# Mutating a nanobody against a DinB family protein

The target was a DinB family protein from Bacteroidota: MKSIKIILCALLFITVSFRNDAGLSDSERKYASGLMSESRQALLSMVKGLTAAQLAFKADTASWSVAECIEHIAITENGLFDYSQIALKSAADPSKRDSVKYTDQDVLKMITDRSSKFKAQDAVAPTGRFGSTQAALQAFTKSRDEHIAYVKTTSDDLRNHYNDFPFGKFDAFQTIIFMVGHCQRHTAQIAEIMQNPAFPKSKK

The starting nanobody, numbered sequentially like the target, was: EVQLVESGGGQVETGGSLRLSCQASGSILRFFFMAWFRQRPGKEREFVATIRIFTGTTTYGSSVKGRFTISRDNAKSTVYLQMNSLKPEDTAVYYCYAEALFSHSWGQGTQVTVSS

Predicted complex (target, then binder):
Amino acid sequence: MKSIKIILCALLFITVSFRNDAGLSDSERKYASGLMSESRQALLSMVKGLTAAQLAFKADTASWSVAECIEHIAITENGLFDYSQIALKSAADPSKRDSVKYTDQDVLKMITDRSSKFKAQDAVAPTGRFGSTQAALQAFTKSRDEHIAYVKTTSDDLRNHYNDFPFGKFDAFQTIIFMVGHCQRHTAQIAEIMQNPAFPKSKK
Amino acid sequence: EVQLVESGGGQVETGGSLRLSCQASGSILRFFFMAWFRQRPGKEREFVATIRIFTGTTTYGSSVKGRFTISRDNAKSTVYLQMNSLKPEDTAVYYCYAEALFSHSWGQGTQVTVSS
């Protein structure tokens, strides 16, 4: 009697040999999703229970209110995520890796430094497009939850697609890190507004 | 610097229609969104409509929802505002706005006057 050899093992070896290296590592996924979850919670906790007067307070006519910072965070969350996805419309280009001069941590540090020249680059007029601060927070939360799910599960090759910034080239993953840091930057701005001596008291 | 030029303003009767255009000096694909604002006599500038450039998703101010439509033509670097069922309270200077990653631009404005 002849032994039947299972050809299935050879097919399994072939499929394993073509492993796709394009996706994010587990540590990259954990890093990005952790930053996203933490920054989401920091913003929501900071602004929870603020009154209409507190949300609308401006230190002067040139300054933003808490409400305006929240709207800006919500708009820019979508804009920077979209920018990272636009990078994926071009072909992957591993030869451009040498043009990316920043680490992921450099990117985060660059945008979160409130003393940096980015203050002038942050001067974008709020649009009032959400109708309320609650609606802006809901829009932000929905987008951030989708972005968390994306970085946890995507098979996109974010490291070989790029976006141009005034200060240099980022890969598409770094554009997402920059998006998270932008939220952190403006959450810190909200904290500064709330520490103003003239900031309305919640009771009395 | 990107320049925005509005056109299509003018005088129209109550219930009439106008279409505003906003031409950008370069590709609009560089913007996060483009928007229309207006300033009514004696009032602050107020939001009218916005379009998210990558997705085409639109949002409207409550006073214009259902009457106004924002749209874009990427090949012409142009954003439009179709204004229908116009009312005297729509009389304003209409401004085009564009926001990019680290910059923004305002147009010079175009007058819309809705007569009774």

All structures and binding changes described here were computed, and none was checked by experiment.

## CDR3 and the CDR2 salt bridge

Incorporating F102T in the nanobody's CDR3 was predicted to reduce affinity sharply. F102 had nestled among target F118, P166, F167 and F178, whereas the variant could not be placed reliably on the target. Small, polar threonine probably could not fill this aromatic patch.

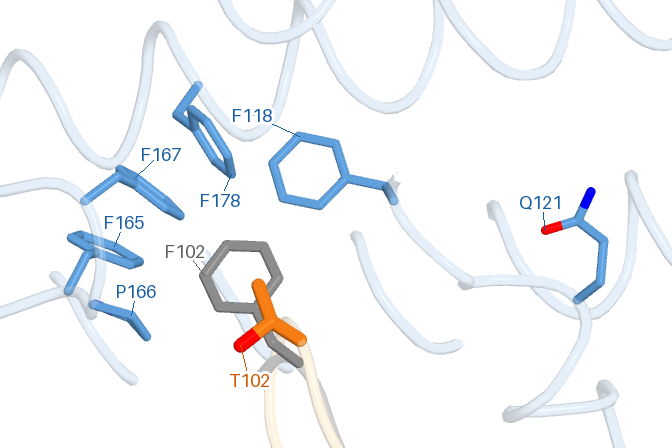
F102T beside target F118, P166, F167 and F178, with the old side chain gray, the new one orange and target residues blue. Dashes in these pictures mark polar contacts in a single prediction; the discussion ignores those that don't recur across predictions.

Predicted affinity after R52G in CDR2 was much reduced. The arginine had rested on target N78 and formed a salt bridge with target D82. No dependable binding arrangement emerged, but glycine has no side chain to replace either contact.

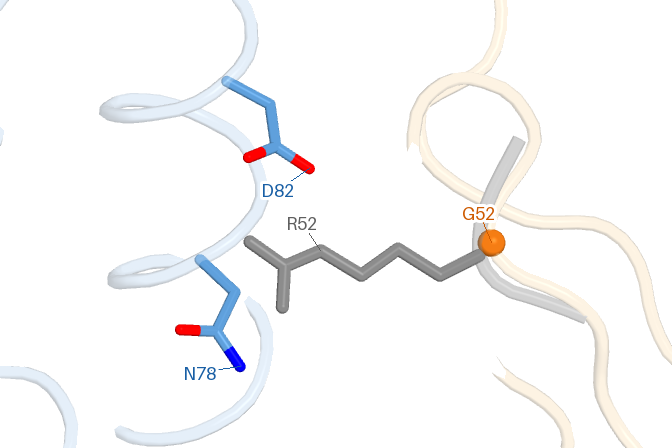
R52G, laid onto the earlier design's pose, with target N78 and D82.

What F102I did, basically, was weaken modelled binding. Its placement was uncertain, so the new contacts were unknown. Isoleucine is hydrophobic but branched, which suggested that greasiness alone could not replace a flat ring among the target's phenylalanines.

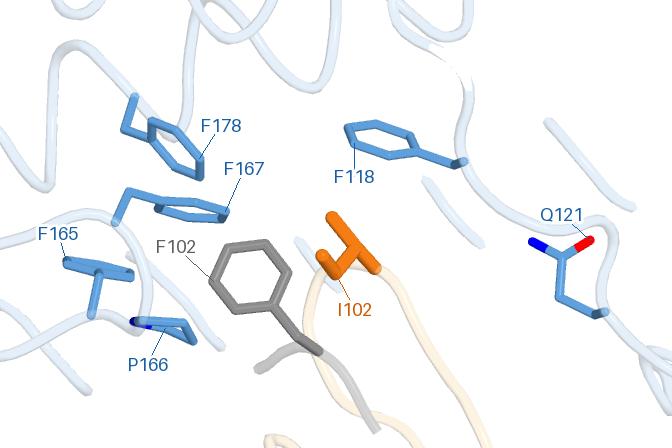
F102I with target F118, P166, F167 and F178.

L101Q left predicted affinity diminished versus the starting design, still the best so far. This CDR3 leucine had lain against target L80 and F165. The variant gave no trustworthy complex, plausibly because burying a polar amide against those nonpolar residues is costly.

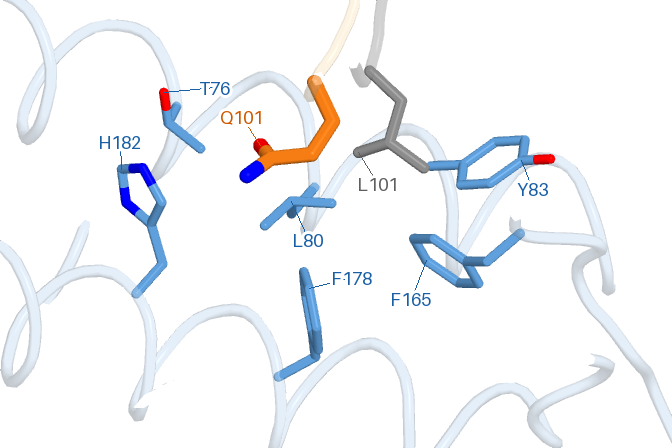
L101Q with target L80, F165 and F178.

## CDR3, CDR1 and the target's loops

Incorporating H104N in CDR3 was predicted to boost affinity. Histidine had leaned on target V124, while the smaller asparagine only grazed target Q121 in the same loop. These contacts did not explain the gain, but the variant became the best design so far.

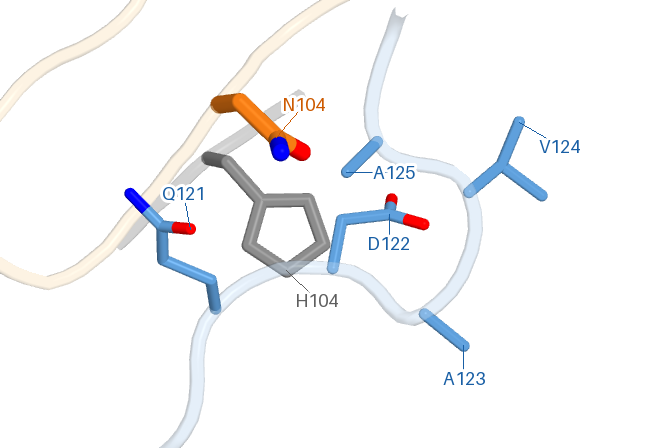
H104N with target Q121, A123 and V124.

Computed affinity after F102T, now alongside N104, was reduced. Here phenylalanine had touched target F118, K119 and F167, and threonine made no lasting contact. It seemed too short to reach the patch.

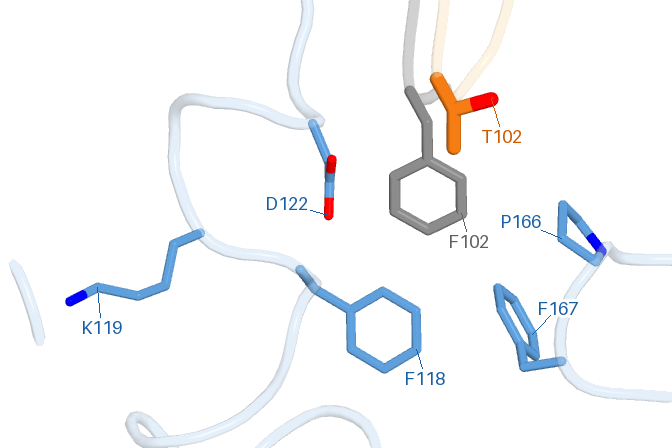
F102T with target F118, K119 and F167.

What L29Q/L101S did was lower predicted binding. Nanobody position 29, in CDR1, brushed target I86 both before and after. L101 had reached target L80, F165 and F178, of which serine kept only F165. That lost hydrophobic contact was the likelier cause, although neither mutation was tested alone.

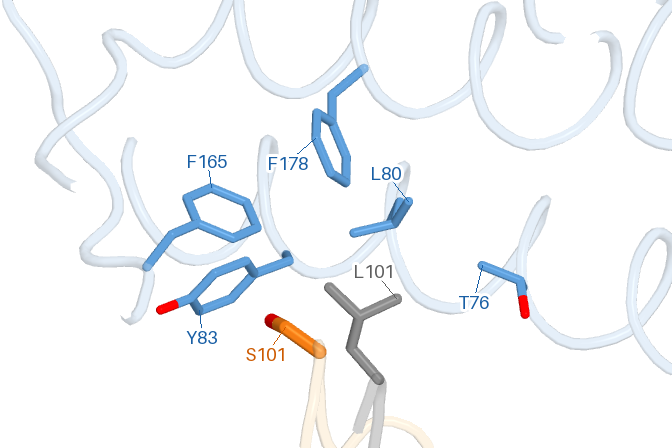
L101S with target L80, F165 and F178.

R30K/F33G in CDR1 improved predicted affinity over the best design so far and was carried forward. K30 kept the hydrogen bond that R30 had made to target Y83, a bond supplied by the nanobody's backbone. Glycine gave up F33's contacts with target I75 and R129, while nanobody N104 settled against target A123. Removing a bulky ring may have let the nanobody seat differently, but neither mutation could be credited separately.

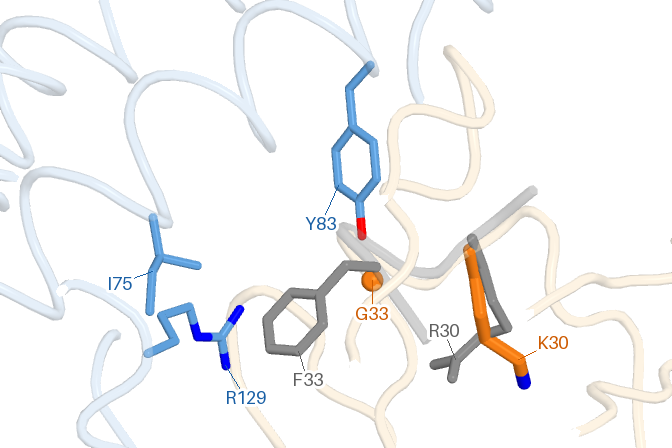
R30K/F33G with target I75, Y83 and R129.

Incorporating F102Y was predicted to leave affinity about the same, and it was not kept. The ring stayed on target F167 and traded F118 for P166. Nanobody F32, Y97 and E99 gained contacts with target V124, T127 and I75, respectively, while nanobody N104 lost target A123. The patch apparently tolerated a hydroxyl on an aromatic ring.

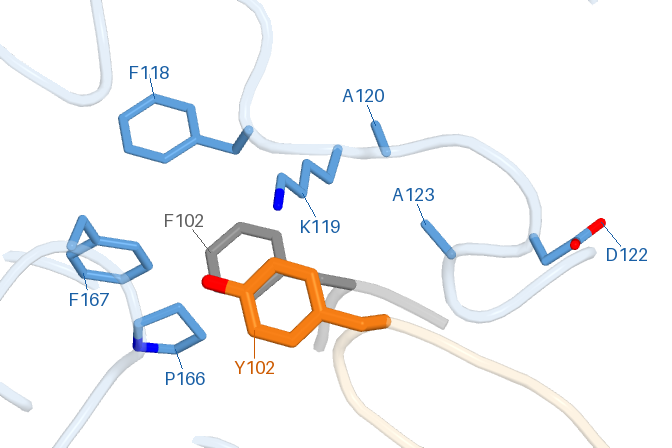
F102Y with target F118, P166 and F167.

Modelled affinity after Y97Q in CDR3 fell steeply. Tyrosine had only skimmed target A123 and R129, and glutamine held no stable contact. Farther away, nanobody K30 lost its hydrogen bond to target Y83, and nanobody F32 lost target T76 and Y83. The tyrosine may therefore have braced the binding loops, mattering more than its light contacts implied.

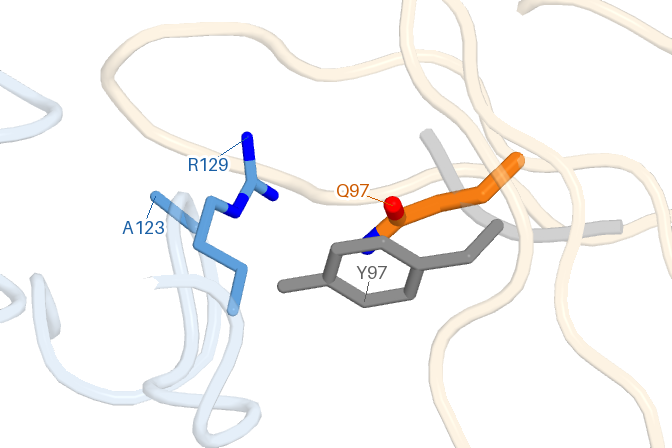
Y97Q with target A123 and R129.

What F102M did, in essence, was reduce predicted binding. Methionine kept target F118 but lost F167. Among the residues tried here, only tyrosine had matched phenylalanine, pointing to a preference for a ring that could span the target's aromatic loop residues.

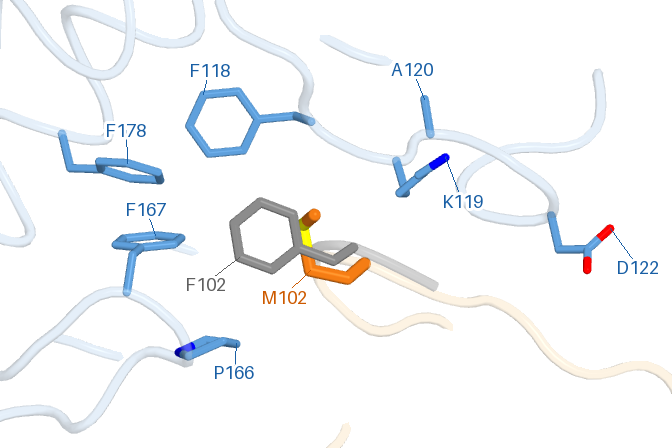
F102M with target F118 and F167.

## Along the target's helical face

F54R/E99N left computed affinity far below that of the best design so far. In CDR2, F54 had covered target D82, Q85, I86 and K89. Arginine formed a salt bridge with D82 and stayed on Q85, but lost I86 and K89. In CDR3, neutral N99 forfeited E99's salt bridge with target R129 and merely grazed target I75.

Nanobody F102 gained target F178, while nanobody K30 and F32 lost target Y83 and T76, respectively. The new salt bridge evidently did not offset the losses, though the blame could not be divided between the mutations.

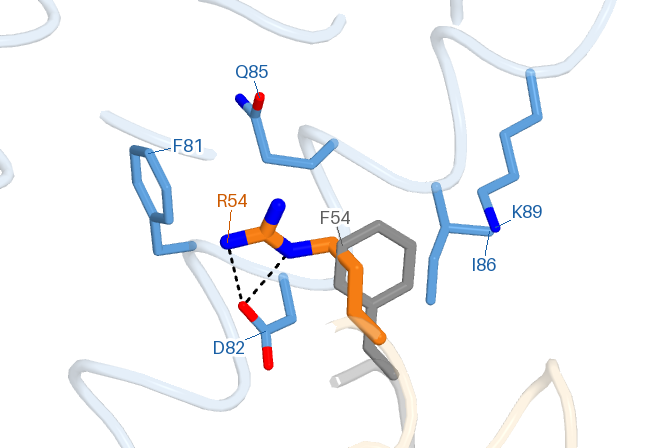
F54R with target D82, Q85, I86 and K89.

Incorporating Y97K/L101F was predicted to reduce affinity. Lysine lost Y97's light contacts with target A123 and R129. The larger F101 kept target L80 and F178 and reached T76 and H182, but left F165. Nanobody K30 and F32 both lost target Y83, as with Y97Q, so removing the tyrosine may have contributed. The effect of L101F alone remained unknown.

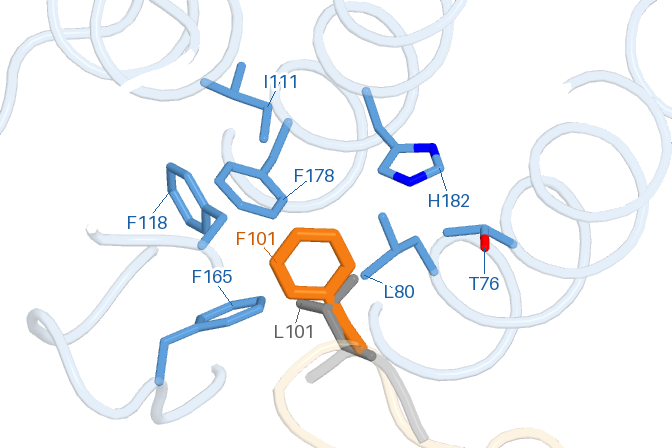
L101F with target T76, L80, F165, F178 and H182.

Expected affinity after F54Y was greatly reduced. Tyrosine held target D82 and I86 but exchanged Q85 and K89 for Y83. Nanobody K30 and F32 lost their hold on that same Y83, while nanobody F102 gained target Q121 and F165. In this design, accommodating the hydroxyl seemed to disturb CDR1's fit on the helix.

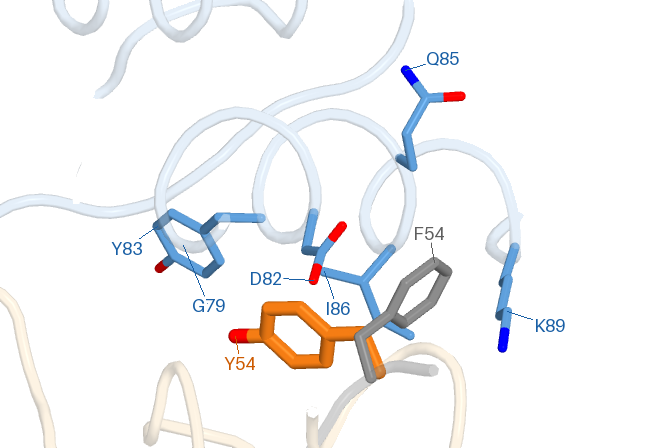
F54Y with target D82, Y83, Q85, I86 and K89.

What F32A/F54Y did was cut modelled binding severely. In CDR1, F32 had spanned target T76, G79, L80 and Y83, whereas alanine reached only G79. Y54 retained F54's contacts. Nanobody K30 lost its bond to target Y83, L101 traded target F178 for Y83, and F102 traded target F118 for F178. Losing the broad F32 ring plausibly hurt, but F54Y alone had also been very costly, so alanine's share was unclear.

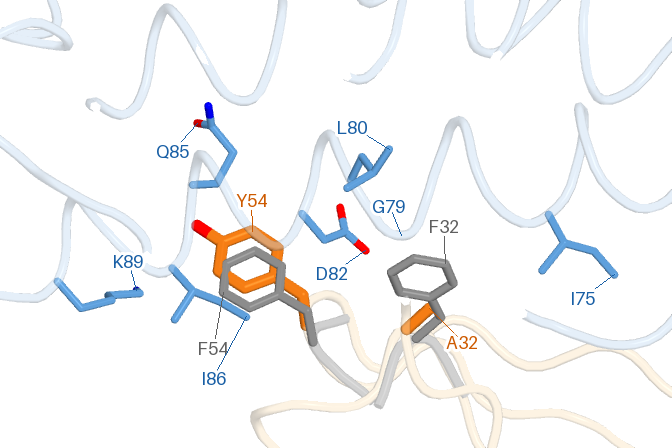
F32A/F54Y with target G79, L80, D82, Q85, I86 and K89.

F54K left predicted affinity greatly diminished versus the best design so far. Like arginine, lysine kept target D82 and Q85 but lost I86 and K89, and nanobody L101 also slipped off target L80. A flexible, positive side chain probably covered the nonpolar I86 poorly and may have been repelled by K89.

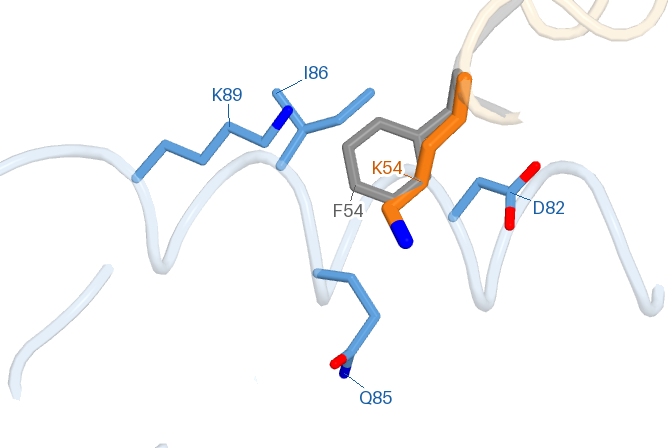
F54K with target D82, Q85, I86 and K89.

## The loop beside CDR3 and the helix beside CDR2

Incorporating N104K was predicted to boost affinity, giving a new best design so far. Asparagine had rested on target A123. Lysine lay along target A123, V124 and A125 and donated a hydrogen bond to the backbone of target A120. Nanobody framework residue F37 also gained target R129, and nanobody Y97 gained target P126. Lysine's length probably let its hydrocarbon stem cover the loop while its amine reached a backbone carbonyl.

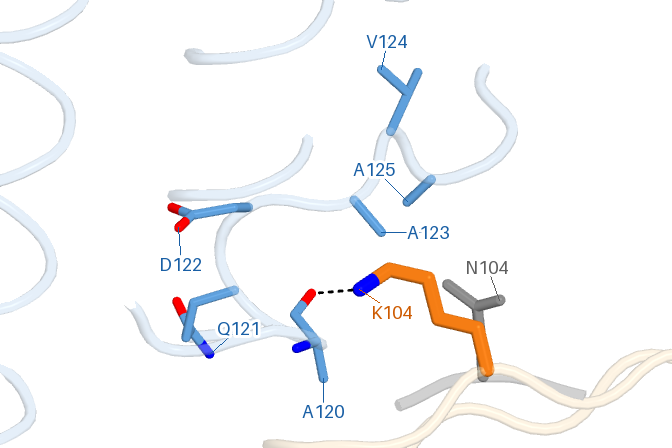
N104K with target A120, A123, V124 and A125.

Predicted affinity after F54Y, this time alongside K104, was essentially unchanged, and F54 was kept. Tyrosine preserved the contacts with target D82, Q85, I86 and K89, and only nanobody F102's contact with target A120 disappeared. Unlike the earlier Y54 variants, this one did not lose K30's bond to target Y83. Perhaps K104 steadied the complex, a reminder that a mutation's cost can depend on the rest of the design.

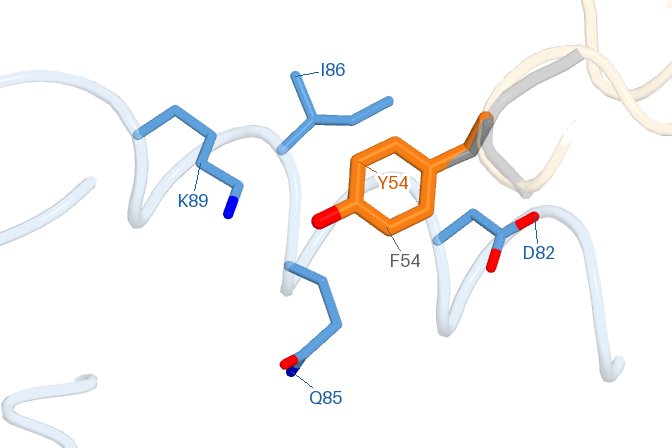
F54Y with target D82, Q85, I86 and K89.

## The whole interface

The best design overall carried R30K/F33G/H104K relative to the start. It was predicted to bind far better, with a confidently modelled interface.

Its sequence was: EVQLVESGGGQVETGGSLRLSCQASGSILKFFGMAWFRQRPGKEREFVATIRIFTGTTTYGSSVKGRFTISRDNAKSTVYLQMNSLKPEDTAVYYCYAEALFSKSWGQGTQVTVSS

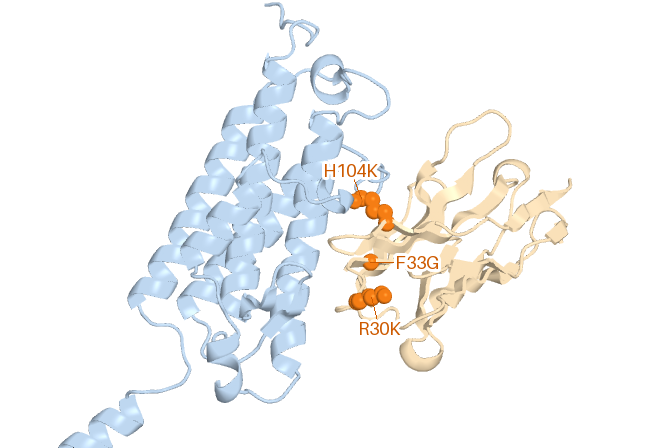
The final complex, with the target pale blue, the nanobody pale orange and the side chains changed by R30K/F33G/H104K as orange spheres.

On the target's helical face, the predictions favored a nanobody with aromatic rings at F32 and F54, a positive R52 paired with target D82, and a backbone hydrogen bond from position 30 to target Y83. Against the target's cluster of phenylalanines, they favored hydrophobic L101 and phenylalanine or tyrosine at 102. Along the target loop from A120 to R129, the preferred design offered a long hydrogen bond donor in K104, a possibly supporting ring in Y97, and an acidic E99 opposite target R129. Glycine at nanobody position 33 was favored together with K30.

The predictions argued against nonaromatic residues at nanobody position 102, polar ones at 101, positive charge at 54, and removing R52 or Y97. Tyrosine at 54 was at best neutral, and every variant that lost CDR1's hold on target Y83 was predicted to bind more weakly.